# Reshaping a minibinder for ATP synthase subunit delta

A lone tyrosine stood out among the leucines, valines and lysines of this largely helical binding site. The target was ATP synthase subunit delta from Desulfurobacteriaceae, or possibly one domain of it. Every structure and binding effect described here was computed, not measured.

Target sequence: MRLEVRIARRYAKALADVLPNEKLEKVNEEVKTLLTLLDDKAIRYFKSPVVPTEKKKKLVEQVLEKVEVTEELKKVLLLMAEKDRLGILREFASEFEKFVDFRLGKIKAEIVSAVEIDEETLSKIKAKIEELFGKKAEISVKLDPSLIGGFIVKVADKVLDASIKTQLETLKKAIVD

Starting binder, 63 residues: NEYDKEGKSILRYVSKRLEIMKEIKLLMKQGPSYFKSPEEFKEKARRLLKRFEAVNAADDDDQ

Backbone model:
């Protein structure tokens, strides 16, 4: 992963983290508008090592007076200007759109099941995941015969284990103790 | 100085592009049915896109 993308992702994450879901689409449109107005000449100006940081900051302040944006976006852009990082504005926009798409899109859930899951059961699991997380879910199913029954639901880095294998292991521990 | 002049030039074409974007937004809101024909709609869209693209190359030529 390129260094510019890593830096841009940090700014994009900081912006996404301070925004409620209801503002994400609006702010994403504001970012895209700025990139439509600011062409290669503007990006070269921001990337130039000979243009003083104060001049780059003044330019973005003047642009933001004309293009009214959400306060959180304004603050992040001014921070990027202060750090002389407006040269990565296109990478920032791309990374921010990924965060927006992820938060407002479907959450990805993988179901690992001992046997095939019928449509009724799959619909109930999907509905439960959507209720728990407040988002639409995109479900994929993987068969793992080593499960004694039941299924495992993986959502983001969390695992919900409803398998009989886990229940049996819990019971075995209670018998020994 | 030259950094100030370059910054002002960028701000000027940003301002011109913003105005043309408002015209494009209005055109898209109106849609083809607002015009006498689909070709009139397309012709106006072509002209607006040309104006938008030309702003960067020749600010003085647009007057």
């Amino acid at each position: 992963m390129r260094l510019e993308v890593r830096i841009a992702r940090r700014y994009a994450k900081a912006l996404a983290d301070v925004l409620p879901n209801e503002k994400l689409e609006k702010v994403n449109e504001e970012v895209k508008t700025l990139l439509t107005l600011l062409d290669d000449k503007a990006i070269r100006y921001f990337k130039s090592p000979v243009v003083p940081t104060e001049k780059k900051k003044k330019l973005v302040e003047q642009v933001l007076e004309k293009v009214e944006v959400t306060e959180e976006l304004k603050k992040v852009l001014l921070l990027m200007a202060e750090k002389d990082r407006l040269g990565i504005l296109r990478e920032f926009a791309s990374e921010f759109e990924k965060f927006v798409d992820f938060r407002l899109g479907k959450i990805k859930a993988e179901i690992v099941s001992a046997v095939e899951i019928d449509e009724e059961t799959l619909s109930k699991i999907k509905a439960k995941i959507e209720e728990l997380f407040g988002k639409k879910a995109e479900i994929s199913v993987k068969l793992d015969p080593s499960l004694i029954g039941g299924f495992i639901v993986k959502v983001a880095d969390k695992v919900l284990d409803a398998s009989i294998k886990t229940q049996l292991e819990t019971l075995k521990k209670a018998i020994v103790d | 100085n030259e950094y100030d002049k370059e910054g002002k030039s960028i701000l000027r074409y940003v301002s011109k592009r913003l105005e043309i974007m408002k015209e494009i937004k209005l055109l898209m809101k109106q849609g083809p049915s607002y015009f006498k024909s689909p070709e009139e709609f397309k012709e106006k869209a072509r002209r607006l896109l040309k104006r938008f693209e030309a702003v960067n190359a020749a600010d003085d030529d647009d007057q």

The binder's first helix made most of the contacts. Its Y3, E6 and I10 gathered around that tyrosine, the target's Y45, while its V14, R17, L18 and M21 lay against the target's L37. The second helix contributed F52, resting on the target's T36.

## Step 1: Positions 13 and 22

Substituting Y to F at position 13 and K to R at position 22, both in the first helix, made predicted binding stronger than in the starting design. The binder's Y13 had touched the target's D39 and K41 and hydrogen-bonded to D39 and the A42 backbone, whereas F13 held no lasting contact. Position 22 went the other way: the lysine had been unengaged, but arginine, with its broad hydrogen-donating tip, bonded to the target's K66 backbone.

Elsewhere, the binder's L18 reached the target's V67, and its D59 paired with the target's K41 while approaching the like-charged D39. Neither substitution could be credited alone, and both entered the running best.

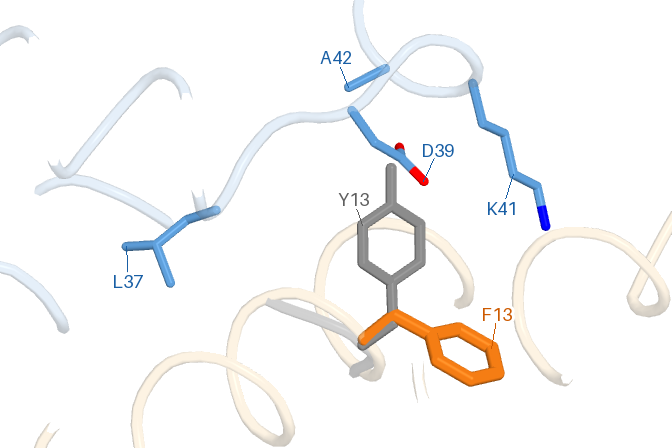
Y to F at position 13 near the target's D39, K41 and A42, with the old side chain gray, the new one orange and target residues blue. In every panel, a dashed line is a polar contact in that particular model; only those that persist from model to model count as bonds in the text.

## Step 2: Position 15

With S to T at position 15, the design scored level with the running best. This first-helix serine had both touched and hydrogen-bonded to the target's K66. Threonine kept only the touch, suggesting that the bond mattered little. Serine stayed.

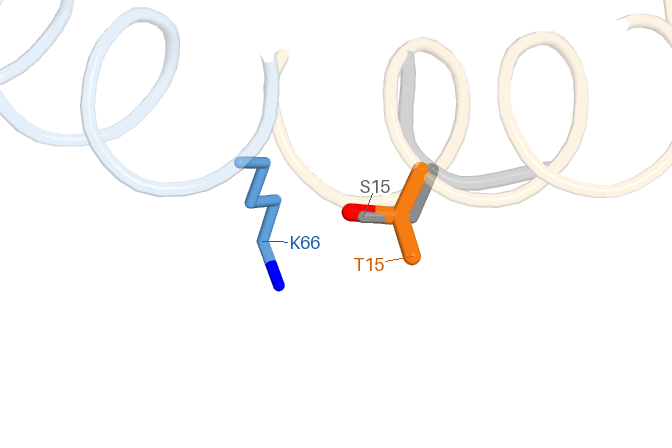
S to T at position 15, beside the target's K66.

## Step 3: Position 17

R to Q at position 17 left predicted binding far weaker. From the first helix, arginine had lain against the target's L37 and D39, hydrogen-bonding to the L37 backbone and forming a salt bridge with D39. Glutamine only grazed L37, and the binder's D4 also lost its packing against the target's K55. Shorter and uncharged, glutamine probably lacked both the reach and the attraction this spot favored. It was discarded.

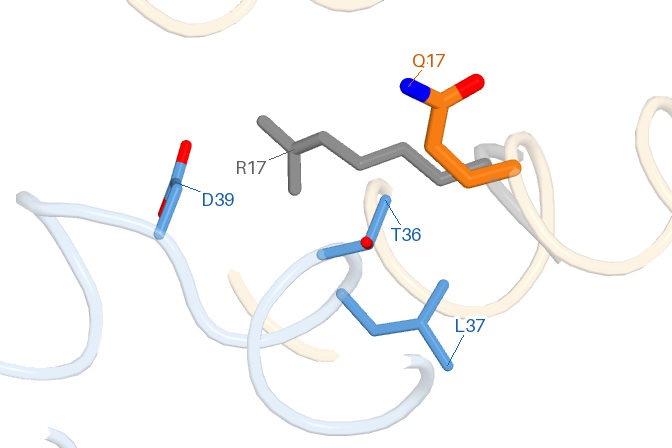
R to Q at position 17, with the target's T36, L37 and D39.

## Step 4: Positions 17, 52 and 59

A variant combining R to V at position 17, F to W at position 52 and D to Q at position 59 scored far below the running best. It had no reliable binding pose, so its contacts could not be read. The substitutions removed R17's link to the target's D39, enlarged the ring on the target's T36 and neutralized a partner of the target's K41. Losing the arginine may have been enough, but nothing was isolated or kept.

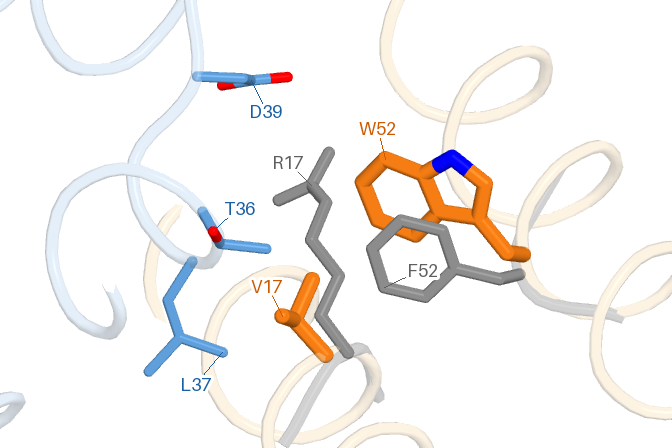
R to V at position 17 and F to W at position 52, laid onto the earlier pose near the target's T36, L37 and D39.

## Step 5: Positions 17 and 59

Predicted binding was much weaker after R to Y at position 17 and D to P at position 59. No trustworthy pose emerged. Tyrosine could not supply arginine's charge to the target's D39, while proline gave up the salt bridge to the target's K41 and may have strained the second helix. Both were dropped.

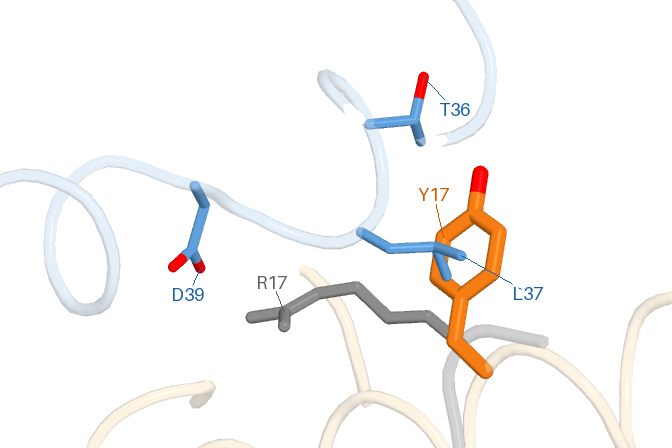
R to Y at position 17, near the target's T36, L37 and D39.

## Step 6: Positions 6, 17 and 21

Together, E to P at position 6, R to F at position 17 and M to E at position 21 scored far below the running best. The variant could not be placed with confidence and was set aside. Each substitution was a plausible culprit. Proline, which lacks a backbone NH, could have disturbed the helix beside the target's Y45. Phenylalanine offered no charge to the target's D39, and glutamate put a charge where methionine had leaned on the target's T36 and L37.

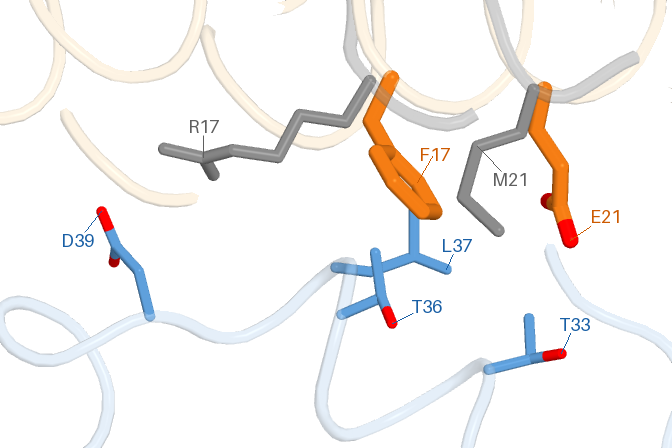
R to F at position 17 and M to E at position 21, overlaid on the earlier pose by the target's T33, T36, L37 and D39.

## Step 7: Positions 6 and 14

Pairing E to I at position 6 with V to W at position 14 made predicted binding far weaker. The binder's E6 had rested on the target's Y45, and its V14 had fitted against the target's L37 and V63. Tryptophan may have been too bulky for that space, although a double substitution with no dependable pose could not settle this. Neither was retained.

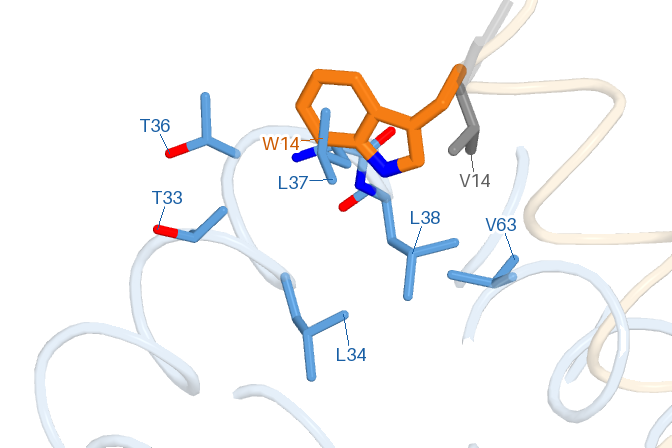
V to W at position 14, laid onto the earlier pose among target residues including L37, L38 and V63.

## Step 8: Position 21

M to V at position 21 scored above the running best. Methionine had packed against the target's T36 and L37, while valine only brushed those residues and T33. Meanwhile, the binder's K25 gained a hydrogen bond to the target's T33, and its D62 a salt bridge to the target's K41. A more compact hydrophobic side chain may have let the binder settle differently. Valine was carried forward.

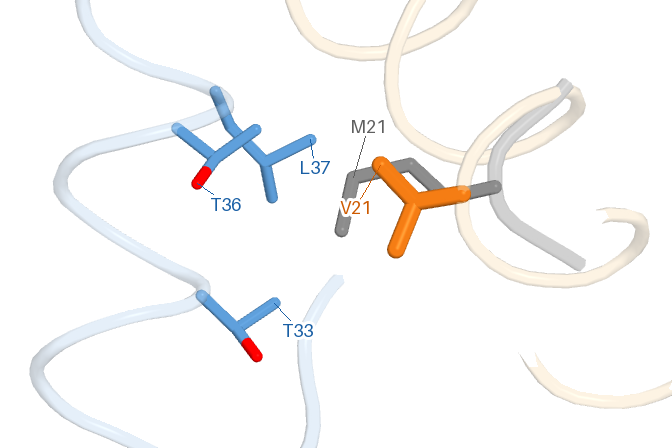
M to V at position 21, facing the target's T33, T36 and L37.

## Step 9: Positions 6 and 44

E to I at position 6, with K to R at position 44, left predicted binding essentially unchanged. Isoleucine lay against the target's Y45 as glutamate had, and neither residue at position 44, in the second helix, engaged the target. Neither substitution was kept, but isoleucine's harmlessness here pointed to tryptophan as the likelier problem in step 7.

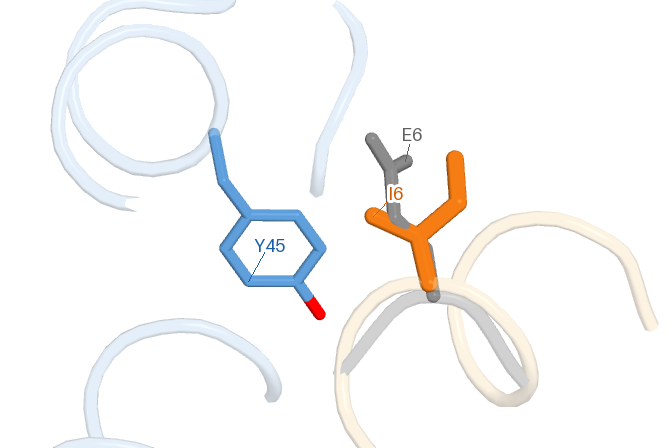
E to I at position 6 beside the target's Y45, with the old binder laid onto the new pose.

## Step 10: Position 1

After N to S at position 1, the design scored about the same as the running best. Both small polar residues merely skimmed the target's K55 from the binder's terminal loop, so little seemed to be at stake. Asparagine remained.

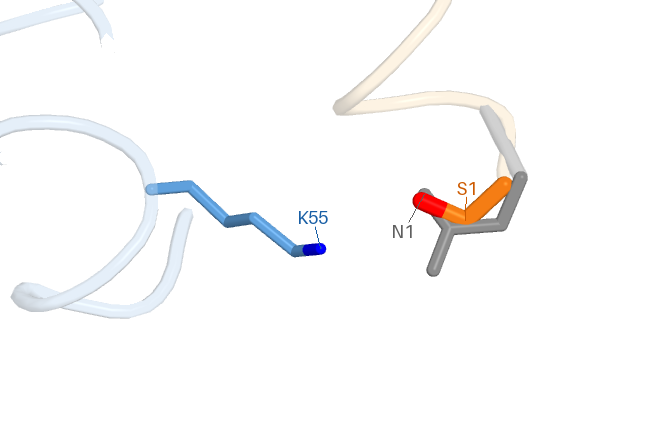
N to S at position 1, near the target's K55.

## Step 11: Positions 11, 17 and 22

L to W at position 11, R to N at position 17 and R to V at position 22 gave far weaker predicted binding. No convincing pose was found. The binder's L11 had nestled against the target's Q62, V63 and K66, where tryptophan might not fit. The other substitutions removed the arginines that bonded to the target's D39 and to its L37 and K66 backbones. Their separate costs were unknown, and all were rejected.

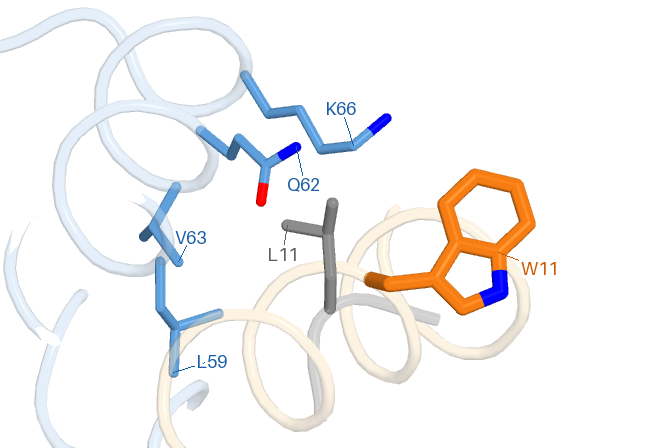
L to W at position 11, overlaid on the earlier pose by the target's L59, Q62, V63 and K66.

## Step 12: Position 15

S to T at position 15, now alongside V21, made no appreciable difference to predicted binding. Threonine again touched the target's K66 without serine's hydrogen bond, and was not adopted.

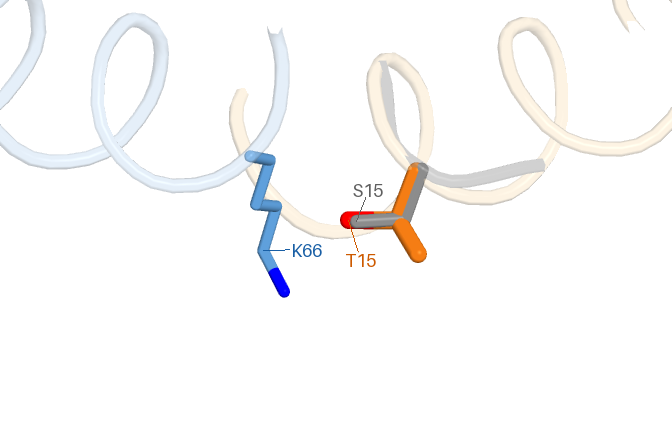
S to T at position 15, next to the target's K66.

## Step 13: Positions 24, 59 and 60

Predicted binding grew stronger with I to F at position 24, D to S at position 59 and D to A at position 60. Both aspartates, in the second helix, had sat near the target's negatively charged D39. Serine gave up the salt bridge to the target's K41, but hydrogen-bonded to D39 and made a backbone hydrogen bond with K41. A60 had no persistent target contact, nor did either residue at position 24. Relief of charge repulsion was a reasonable explanation, though no substitution was tested alone. All three joined the running best.

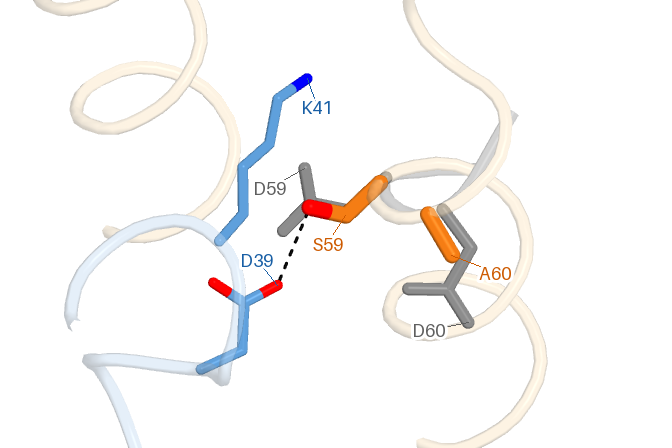
D to S at position 59 and D to A at position 60, by the target's D39 and K41.

## Step 14: Position 24

F to Q at position 24 scored on a par with the running best. Neither side chain engaged the target from this part of the first helix. Phenylalanine stayed, but its dispensability suggested that step 13 owed more to replacing the aspartates.

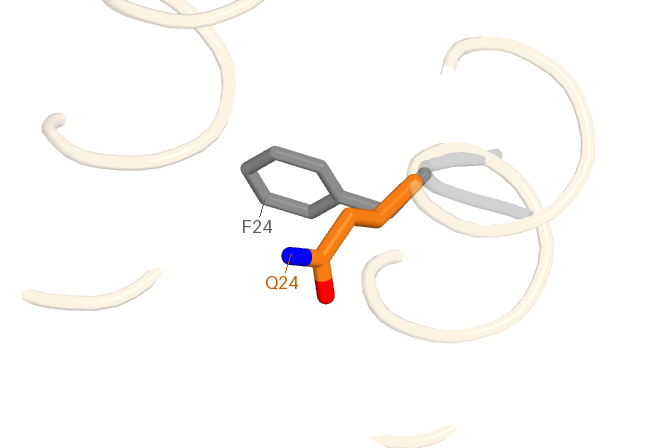
F to Q at position 24, with no target residue close enough to draw.

## Step 15: Position 33

Predicted binding held steady with S to A at position 33. This binder loop position had no regular contact with the target before or after losing its hydroxyl. Serine was retained.

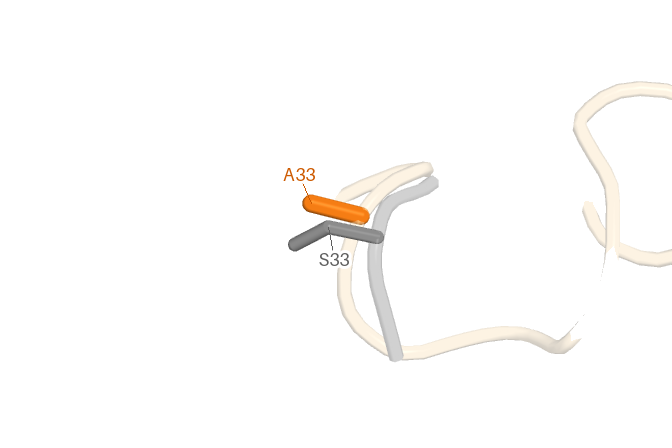
S to A at position 33, with no target residue near enough to show.

## Step 16: Positions 1 and 34

The combination of N to H at position 1 and Y to G at position 34 scored about even with the running best. Neither loop position held onto the target in either form. The binder's Y3 lost its packing and hydrogen bond with the target's V50, and took over from D4 in packing against the target's K55, suggesting some tolerance at this end. The pair was not kept.

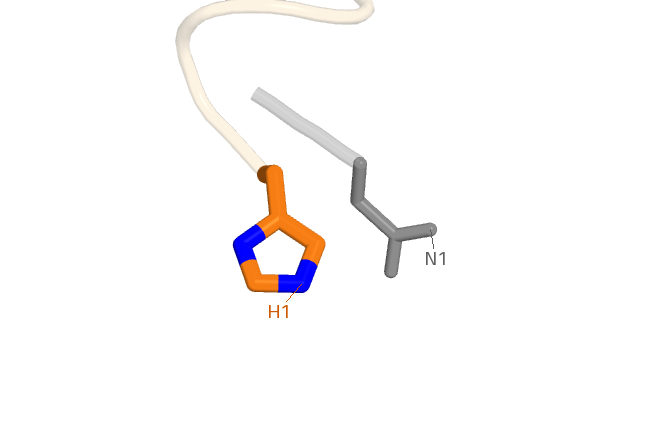
N to H at position 1, with no target residue in drawing range.

## Step 17: Position 21

V to A at position 21 weakened predicted binding. Valine's light touch on the target's T36 and L37 disappeared, as did the backbone hydrogen bond between the binder's S59 and the target's K41. Taken with step 8, this suggested a preferred size between alanine and methionine. Valine stayed.

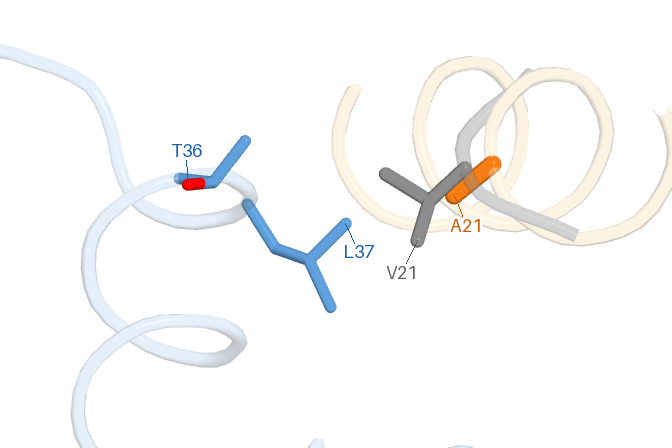
V to A at position 21, opposite the target's T36 and L37.

## Step 18: Position 15

On the updated running best, S to T at position 15 left predicted binding much as it was. The hydrogen bond to the target's K66 vanished while the packing remained, and the binder's L11 slipped off the target's L59. Serine was kept.

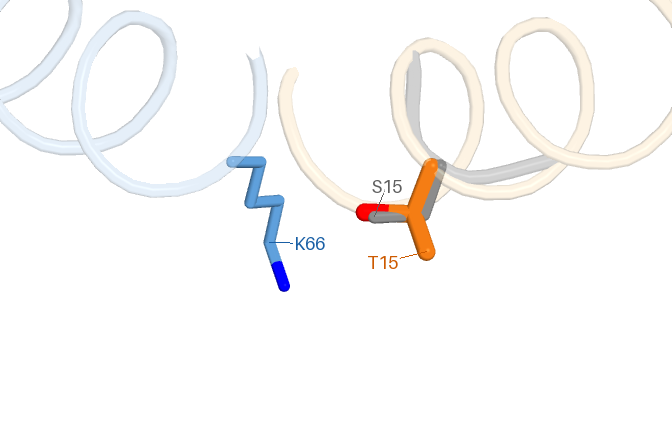
S to T at position 15, against the target's K66.

## Step 19: Positions 18 and 22

With L to V at position 18 and R to V at position 22, the design scored below the running best. Leucine had spanned the target's L37, K66 and V67, but the shorter valine reached only L37. At position 22, valine could not replace arginine's hydrogen bond to the target's K66 backbone. Either loss could have contributed, and both substitutions were discarded.

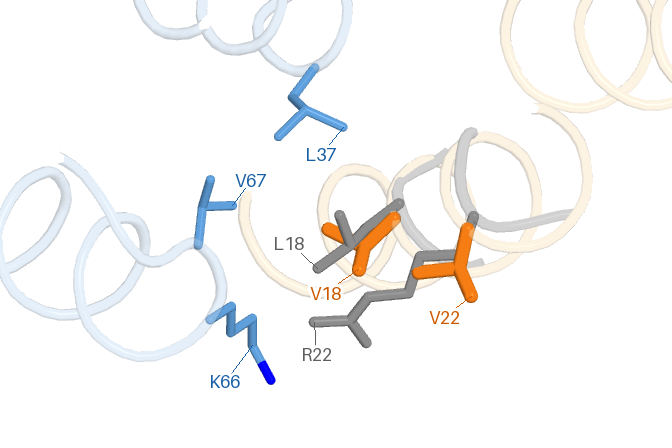
L to V at position 18 and R to V at position 22, near the target's L37, K66 and V67.

## The resulting design

The overall best was the design from step 13, carrying F13, V21, R22, F24, S59 and A60. Its predicted binding was far stronger than the starting design's, and its interface was modelled with confidence.

Final binder: NEYDKEGKSILRFVSKRLEIVREFKLLMKQGPSYFKSPEEFKEKARRLLKRFEAVNAASADDQ

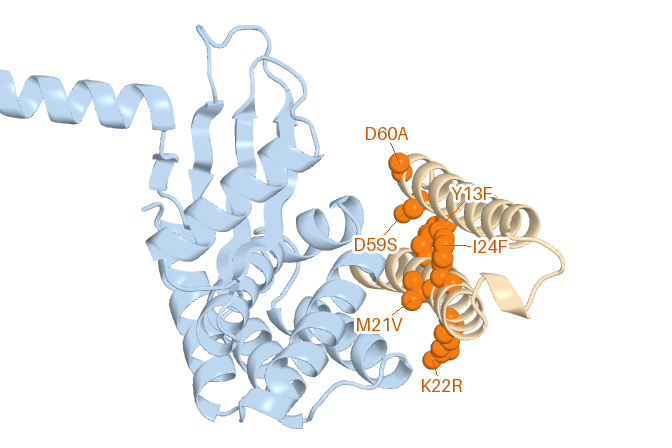
The final complex, with the target pale blue, the binder pale orange and side chains that differ from the start as orange spheres.

## What this target wants

The predictions favored arginine at binder position 17, bridging the target's D39 and L37 backbone. Every variant without it scored far below the running best, although only glutamine was tested alone. Around the target's L37, L59, V63 and V67, they favored aliphatic binder residues: L11, V14, L18 and a compact valine at position 21.

The better-scoring designs also had the binder's R22 reaching the target's K66 backbone, and small neutral residues at positions 59 and 60 near the target's D39. The binder's Y3 and I10 flanked the target's Y45, and its D4 paired with the target's K55, but these were never varied. Binder positions 1, 6, 15, 24, 33, 34 and 44 each tolerated a substitution.

The predictions argued against losing R17 or trimming position 21 to alanine. With less certainty, since these came in combinations, they also disfavored tryptophan at position 14, shortening positions 18 and 22 together, and acidic side chains beside the target's D39.